The target is a carrier domain-containing protein from Hyphomicrobiales bacteria. Its site is a patch of helices and adjoining loops, where exposed hydrophobic side chains lie among polar and acidic ones.

Target sequence: METFELLKSTIVEISDVDPSEIAPDSKLVDMNLVSLDYVSIQVAVKRKYGIQIDLGELEKQNLVTINDFANYISTLRQ

The starting design is a 78-residue minibinder that meets this site with its first and third helices.

Starting sequence: SELGKRIQSMLQFLNPVVMDFVKKVDDPEEEMEKKLLPLLPKFVQNYKDDPDLVKFHNSQIDDIVRFVKRRKRKERAQ

This is the structural model for those sequences.
């Protein structure tokens, strides 16, 4: 919930995606993010939660939806 | 993976270089690209002894150009 909202606000800030197109079941591939965009997300997560996402491990997770990404981040916070 | 960690490090160093370019360059998008492209070979020289990173960087050039243009458009829209 909180983590999803962070991801949504970050994606809106860094991309051309309309906020109305961003829901928990929206697919990450449809956000048209490039590798440098994931650095921006990494920074936002570190700033908010104090954890640094490992981008190499992120790729291995085969995340499909934004909610999948939010859940993954939540597992790192525990 | 070790390659994933090296890619992450490269992206983390590249992101602020690219964002500094976005902030400082006030040209139209097509002229921004002409100024950006010569800088990318200089950046990759930092990794010249790592052929996997050179290959990855070269695969990302179009994405980096797209990233720069998008970030400049969003800056100008504010």
């Amino acid at each position: 919930m909180e983590t999803f909202e962070l991801l949504k606000s970050t994606i809106v800030e860094i991309s051309d995606v309309d906020p109305s197109e961003i829901a928990p079941d929206s697919k990450l591939v449809d956000m048209n993010l490039v590798s440098l965009d994931y650095v921006s997300i990494q920074v936002a997560v570190k700033r908010k939660y104090g954890i640094q996402i490992d981008l190499g491990e992120l790729e291995k997770q085969n995340l499909v939806t934004i909610n999948d990404f939010a859940n993954y981040i939540s597992t790192l916070r525990q | 993976s070790e390659l994933g960690k090296r890619i992450q490090s490269m992206l983390q160093f590249l992101n602020p270089v690219v964002m500094d370019f976005v902030k400082k360059v006030d040209d139209p998008e097509e002229e921004m690209e002409k100024k950006l492209l010569p800088l990318l070979p200089k950046f990759v020289q930092n990794y010249k002894d790592d052929p996997d990173l050179v290959k990855f960087h070269n695969s990302q050039i179009d994405d980096i150009v797209r990233f720069v243009k998008r970030r400049k458009r969003k800056e100008r829209a504010q």

All structures and outcomes here come from computation, and none from measurement. Each mutant is made from, and compared with, the best design so far, called the template. Mutations always refer to binder residues.

If Gln60His is introduced, the predicted verdict for binding is impairment. Gln60, in helix 3, hydrogen-bonds to target Ser35, whereas histidine makes no steady contact. The shorter, stiffer side chain may be unable to reach the serine hydroxyl at a suitable angle.

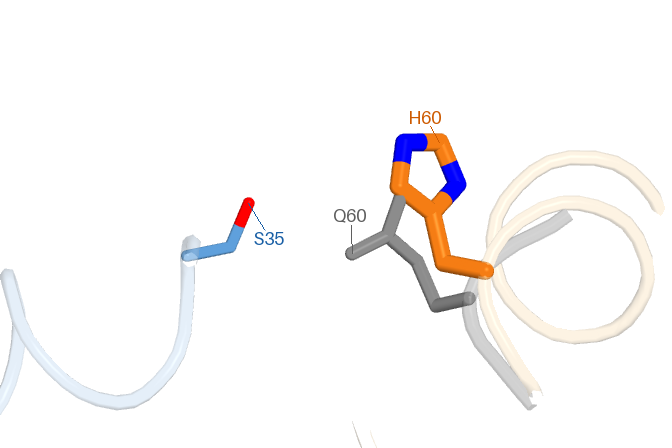
Gln60His beside target Ser35, with the old side chain in gray, the new one in orange and target residues in blue. Throughout, dashed lines are the polar contacts of just the one model drawn; the text follows the consensus of the predictions, so the two can differ.

Leu11Tyr + Val18Ile + Phe56Ser probably impairs binding severely, and the complex cannot be modelled with confidence. In the template, Leu11 of helix 1 packs against target Ser35 and Leu36, while Val18 and Phe56 only graze the site. A bulky tyrosine could crowd that surface, and losing Phe56 could loosen the binder's own fold, but the effects cannot be separated.

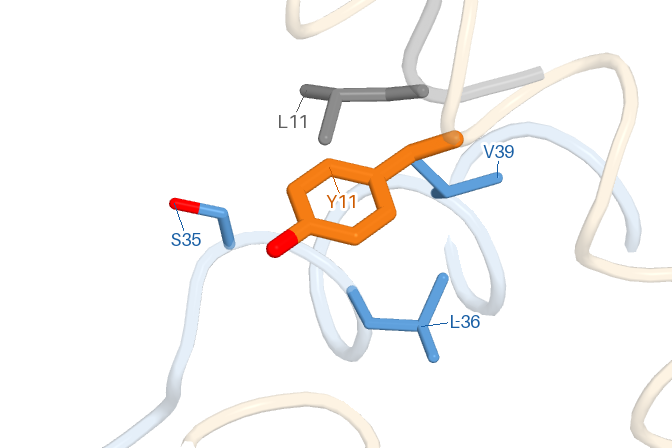
Leu11Tyr with target Ser35, Leu36 and Val39.

The Phe13Gln variant is predicted to leave the binder better able to bind the target. Neither residue at this helix 1 position makes a steady contact with the target, so contacts do not explain the gain. Glutamine is generally comfortable on a helix surface, and the benefit may be indirect. This mutant becomes the template.

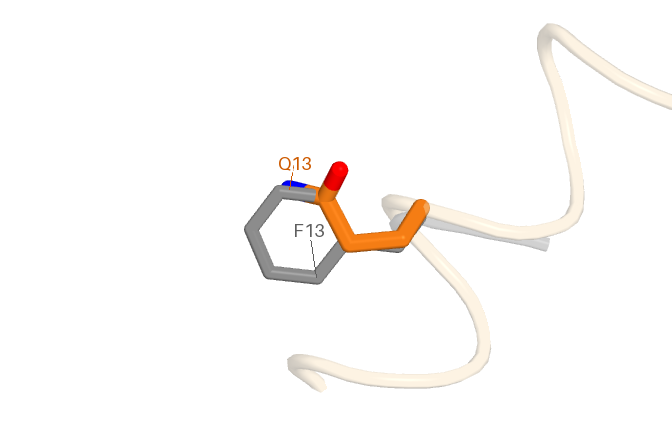
Phe13Gln, with no target residue close enough to be drawn.

Modelled binding by the Gln8Met variant trails that of the template. Gln8, in helix 1, packs against target Leu55 and hydrogen-bonds both to its backbone and to target Gln42. Methionine preserves the packing but has no amide to supply the bonds. Their loss is the likely cause, although packing also shifts around binder Leu11 and Lys74.

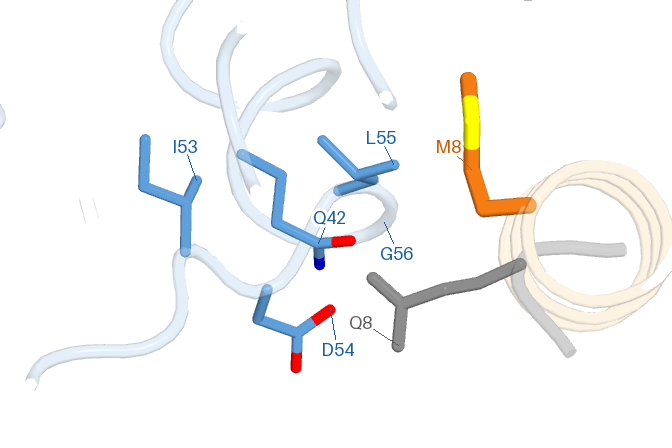
Gln8Met near target Gln42, Asp54 and Leu55.

Introduced into the template, Gln12Thr + Val18Ile + Arg70Ile produces a large predicted loss in binding, with no reliable placement on the target. Gln12 in helix 1 normally hydrogen-bonds to target Gln42. Arg70 in helix 3 forms a salt bridge with target Asp37, bonds to the Ile14 backbone and lies against Ser15 and Asp16. Short, branched replacements are unlikely to reproduce either role, though no single mutation can be blamed.

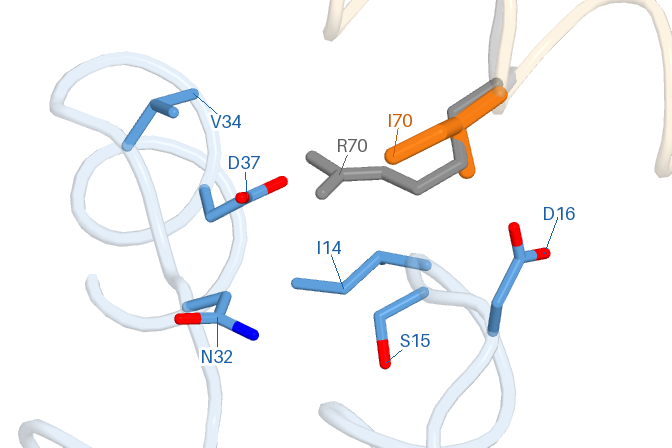
Arg70Ile among target Ile14, Ser15, Asp16 and Asp37.

If Gln8Arg + Phe67His + Lys74Asp is introduced, the computed verdict is severe impairment, and the binding geometry becomes uncertain. Besides altering Gln8, this mutant changes Phe67, which covers target Val34, Leu36 and Asp37 from helix 3, and Lys74, which bonds to the backbone of target Val12 and Ser15. A more polar ring and a negative charge near an acidic loop are both plausible liabilities.

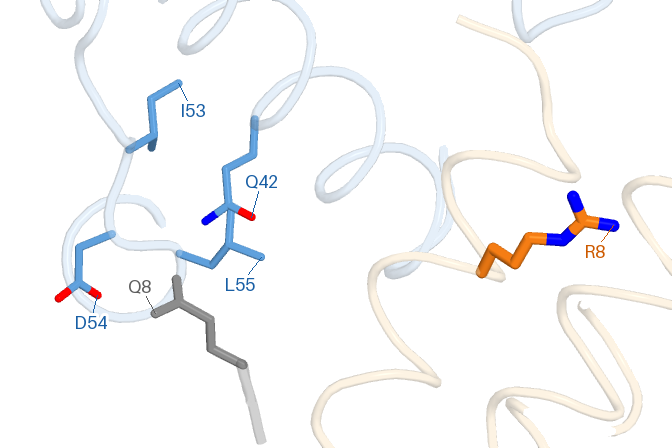
Gln8Arg laid onto the earlier design's pose, near target Gln42 and Leu55.

Asn15Leu is expected to improve binding. Asparagine at this helix 1 position touches only target Val39, while leucine reaches both Val39 and Leu36. Binder Leu11 also shifts from target Ser35 onto Leu36. Better hydrophobic packing seems to outweigh the loss of a hydrogen bond between binder Arg71 and target Ser40. Leu15 joins Gln13 in the template.

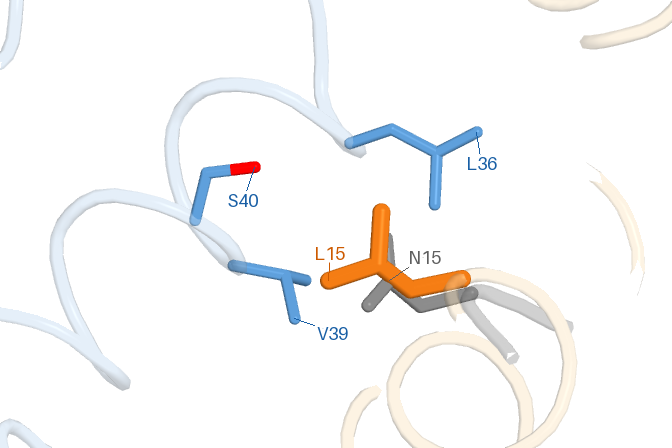
Asn15Leu with target Leu36, Val39 and Ser40.

The Arg70Tyr variant is predicted to leave the binder much less able to bind. Tyrosine still rests on target Asp16, but the salt bridge to Asp37, the bond to the Ile14 backbone and the packing on Ser15 disappear. Because this mutation stands alone, it gives good reason to infer that the site needs arginine's charge and hydrogen-bond donors, for which bulk is no substitute.

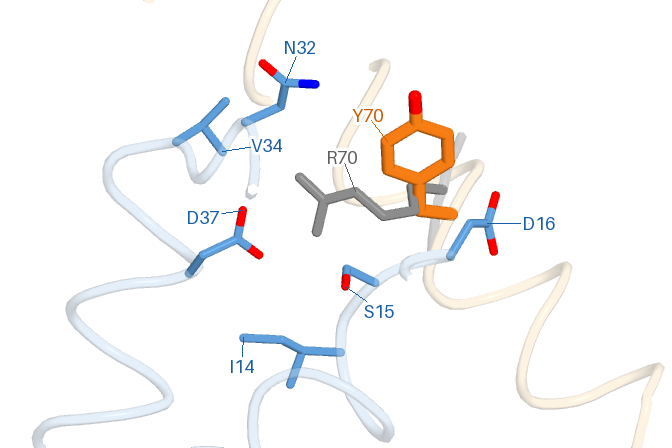
Arg70Tyr near target Ile14, Ser15, Asp16 and Asp37.

Computed binding by the Phe56Trp variant falls below that of the template. Either ring, projecting from helix 3, merely brushes target Ser35. Binder Leu11 regains contact with that serine, but binder Ile64 loses its packing on target Leu36. The larger ring may disturb how the helices sit while adding little interface of its own.

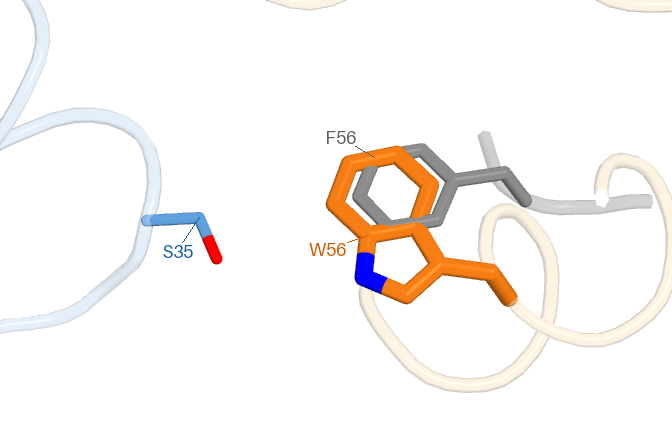
Phe56Trp beside target Ser35.

Introduced into the template, Gln8Met + Leu15Phe + Phe67Gln produces a steep drop in predicted binding, and no trustworthy model of the complex emerges. Met8 was already unfavorable alone. The other mutations alter residues that pack on target Leu36 from both helices, enlarging one and making the other polar, which may compound the damage.

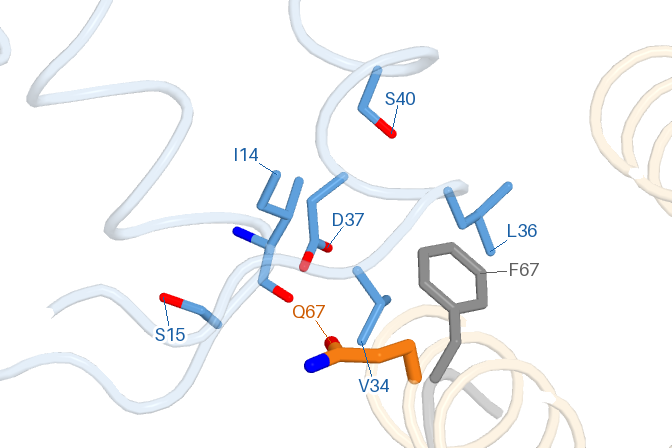
Phe67Gln near target Val34, Leu36 and Asp37.

If Gln8Phe + Gln60Arg + Ile64Leu is introduced, binding is predicted to weaken. Phe8 spreads over target Ser35, Val39 and Leu55, and the start of helix 1 gains contacts with target Gly56 and Glu57. However, the hydrogen bonds from positions 8 and 60 vanish, Leu64 scarcely reaches target Leu36, and binder Leu11 and Leu14 lose packing. New contacts at the edge apparently cannot repay these losses.

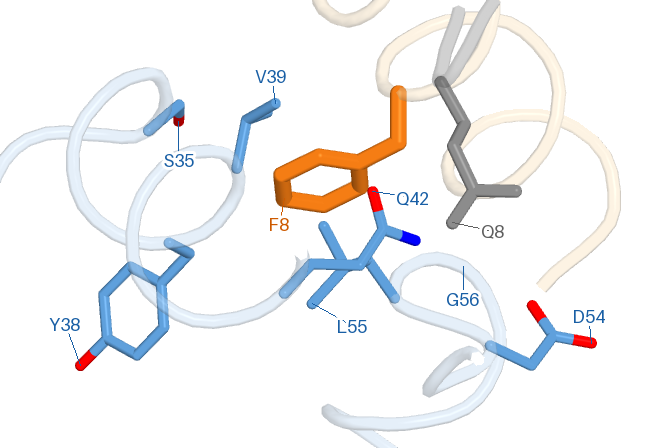
Gln8Phe with target Ser35, Val39, Gln42 and Leu55.

Ser9Asp + Gln12Lys + His57Phe probably impairs binding. Positions 9 and 57 make no steady target contact before or after. Lys12 hydrogen-bonds to target Gln52 in place of Gln42, and binder Ile64 slips off target Leu36. The new bond may be a poor exchange, but indirect effects of the other mutations cannot be excluded.

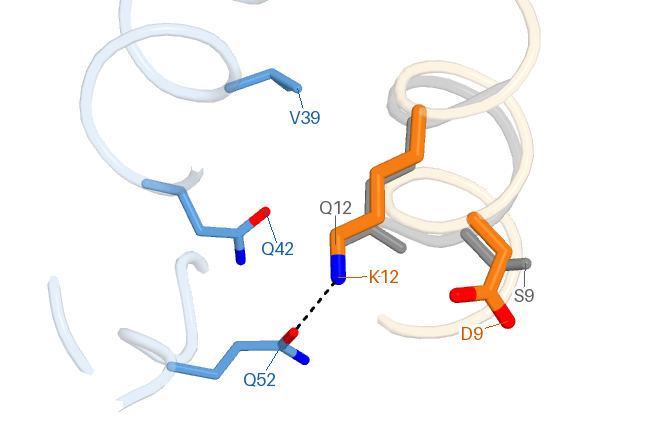
Gln12Lys and Ser9Asp with target Val39, Gln42 and Gln52.

The Leu14Ile + Leu15Glu + Phe67Met variant is predicted to leave the binder far less able to bind. Binder Ile14 stays on target Leu36, and Met67 keeps target Val34 and Leu36 but loses Asp37. Glu15 retains its neighbors and adds a hydrogen bond to target Ser40, while binder Arg71 gains a salt bridge to Asp37. These gains may conceal a cost, since a carboxylate pressed against target Leu36 and Val39 must shed water.

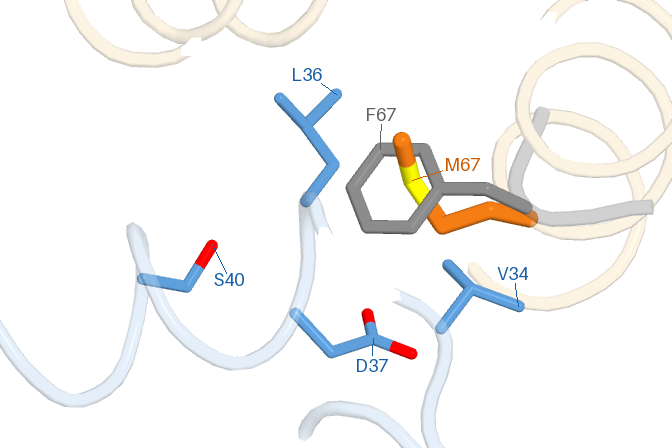
Phe67Met with target Val34, Leu36, Asp37 and Ser40.

Modelled binding by the Gln8Leu variant lags far behind that of the template. Like methionine and phenylalanine, leucine packs on target Leu55 but cannot bond to its backbone or to target Gln42. This strengthens the inference that position 8 needs its amide, although the contacts do not explain why leucine costs more than methionine.

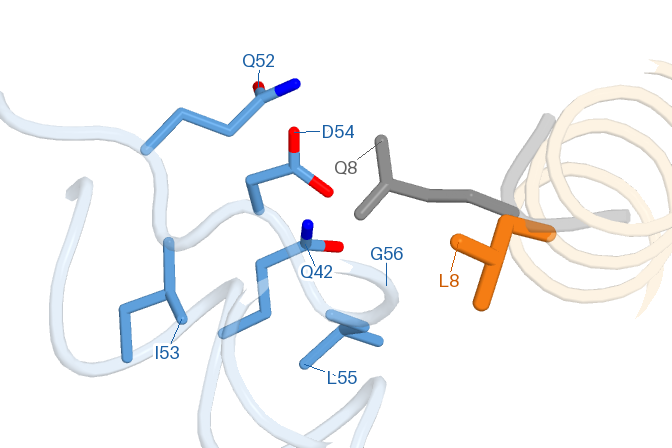
Gln8Leu near target Gln42, Asp54 and Leu55.

Introduced into the template, Leu11Ala + Leu15Met + Arg70Met produces a large computed loss in binding and leaves the binder's position in doubt. Both leucines normally pack on target Leu36 and Val39, and alanine is probably too small for that task. Methionine at position 70 has much of arginine's length but none of its charge. The hydrophobic and polar parts of the interface may therefore suffer together.

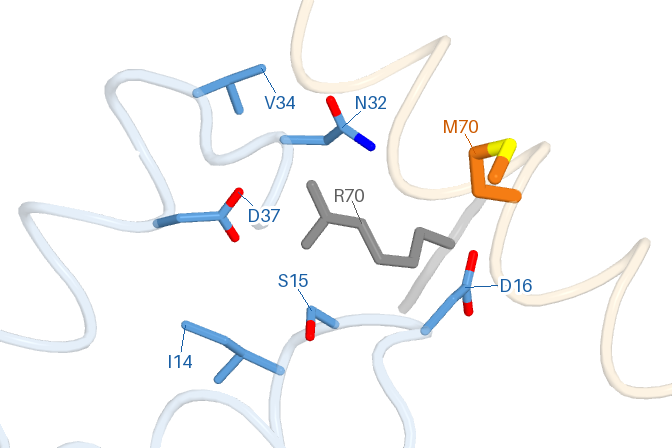
Arg70Met laid onto the earlier design's pose, near target Ile14, Asp16 and Asp37.

If Lys74Glu is introduced, the predicted verdict is severe impairment. Glutamate keeps a hydrogen bond to the backbone of target Ser15 but loses the one to Val12, along with the packing on Ser15. Binder Arg73 also loses its salt bridge to target Asp16, and Leu11 and Arg70 give up some packing. Here a target helix ends near Glu13 and Asp16, so exposed carbonyls and acidic side chains probably welcome lysine and repel glutamate.

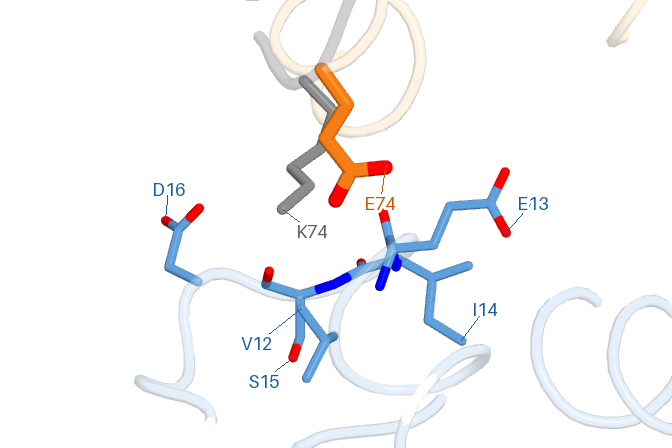
Lys74Glu beside target residues Val12 to Asp16.

Leu15Trp + Gln60His + Asp63Tyr probably impairs binding greatly. Trp15 extends beyond target Leu36 and Val39 to Ser40 and Val43, and hydrogen-bonds to Ser40. Tyr63 packs on target Val34, as aspartate did. Yet His60 again misses target Ser35, binder Gln8 loses target Gln42, and binder Leu11 loses target Val39. The indole may displace its neighbors, though His60 is unfavorable even alone.

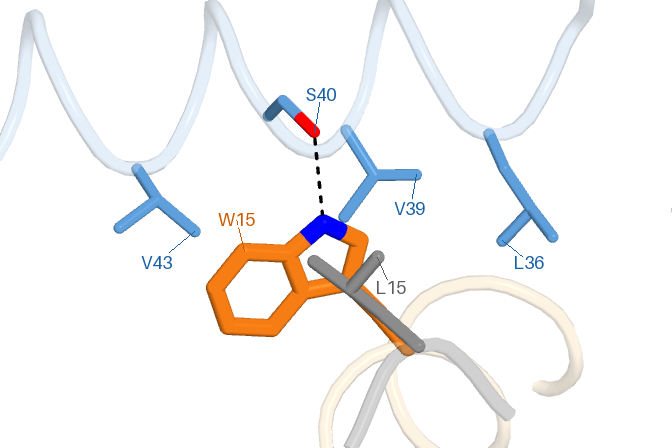
Leu15Trp with target Leu36, Val39, Ser40 and Val43.

The Lys5Leu variant is predicted to leave the binder about as able to bind as before. Lys5, near the start of helix 1, forms a salt bridge with target Asp54, which leucine only grazes. An ion pair at the rim may contribute little because water competes for both charges. The template keeps its lysine.

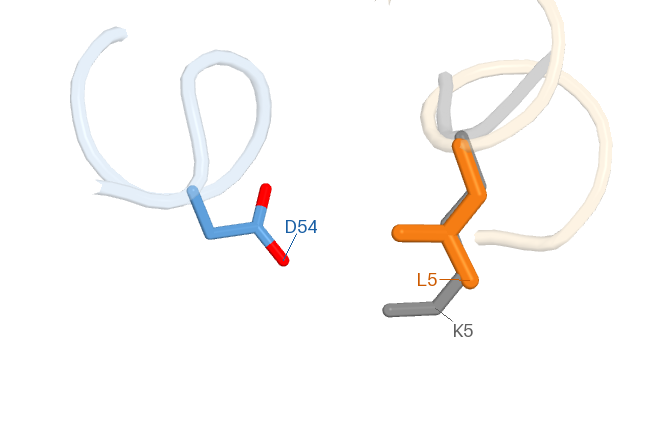
Lys5Leu beside target Asp54.

Computed binding by the Ile7Lys + Pro38Lys + Gln60Glu variant surpasses that of the template. Neither position 7 in helix 1 nor position 38 in helix 2 has steady target contact, before or after. Glu60 preserves the hydrogen bond to target Ser35, and binder Leu11 adds packing on that serine. A carboxylate accepts hydrogen bonds well, and the lysines could help the fold or complement this acidic target from a distance, but no mutation can be credited separately. All three are kept.

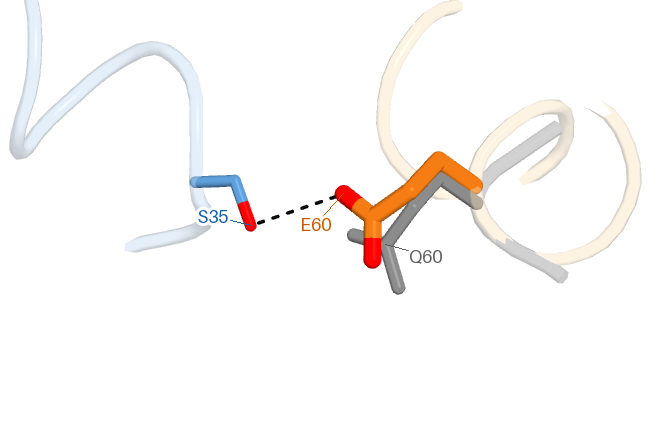
Gln60Glu beside target Ser35.

This mutant is the best design overall. It carries Ile7Lys + Phe13Gln + Asn15Leu + Pro38Lys + Gln60Glu, has a confidently modelled interface, and is predicted to bind far better than the starting design.

Final sequence: SELGKRKQSMLQQLLPVVMDFVKKVDDPEEEMEKKLLKLLPKFVQNYKDDPDLVKFHNSEIDDIVRFVKRRKRKERAQ

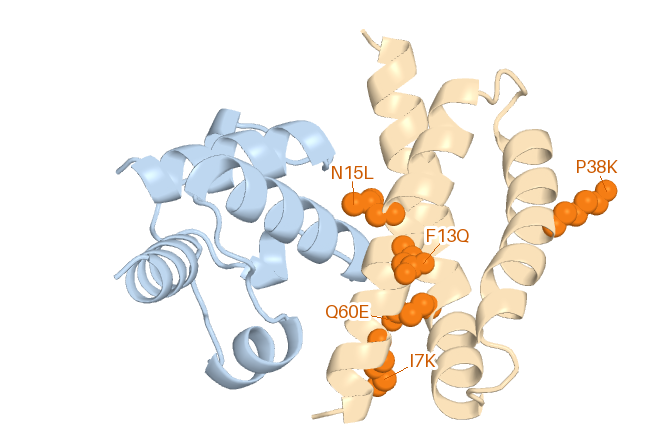
The final complex, with the target in pale blue, the binder in pale orange and side chains that differ from the start as orange spheres.

The predictions favor a binder that covers target Val34, Leu36 and Val39 with well-fitted hydrophobic side chains, here Leu11, Leu14, Leu15, Ile64 and Phe67. Leucine at position 15 has the most direct support. Larger or charged replacements there fare badly, although they are tested only in combinations.

Around this core, the models favor specific polar partners. Binder Gln8 supplies an amide for target Gln42 and the Leu55 backbone, with Gln12 also bonding to Gln42. Position 60 suits glutamine or glutamate, each able to bond to target Ser35. Arg70, Arg73 and Lys74 bring positive charge and hydrogen-bond donors to target Asp16, Asp37 and the backbone from Val12 to Ser15.

The predictions argue against hydrophobic residues at position 8, histidine at 60, a larger ring at 56, loss of the arginine at 70 and an acid at 74. Added contacts tend not to pay when they come at the expense of these hydrogen bonds or of the packing on target Leu36.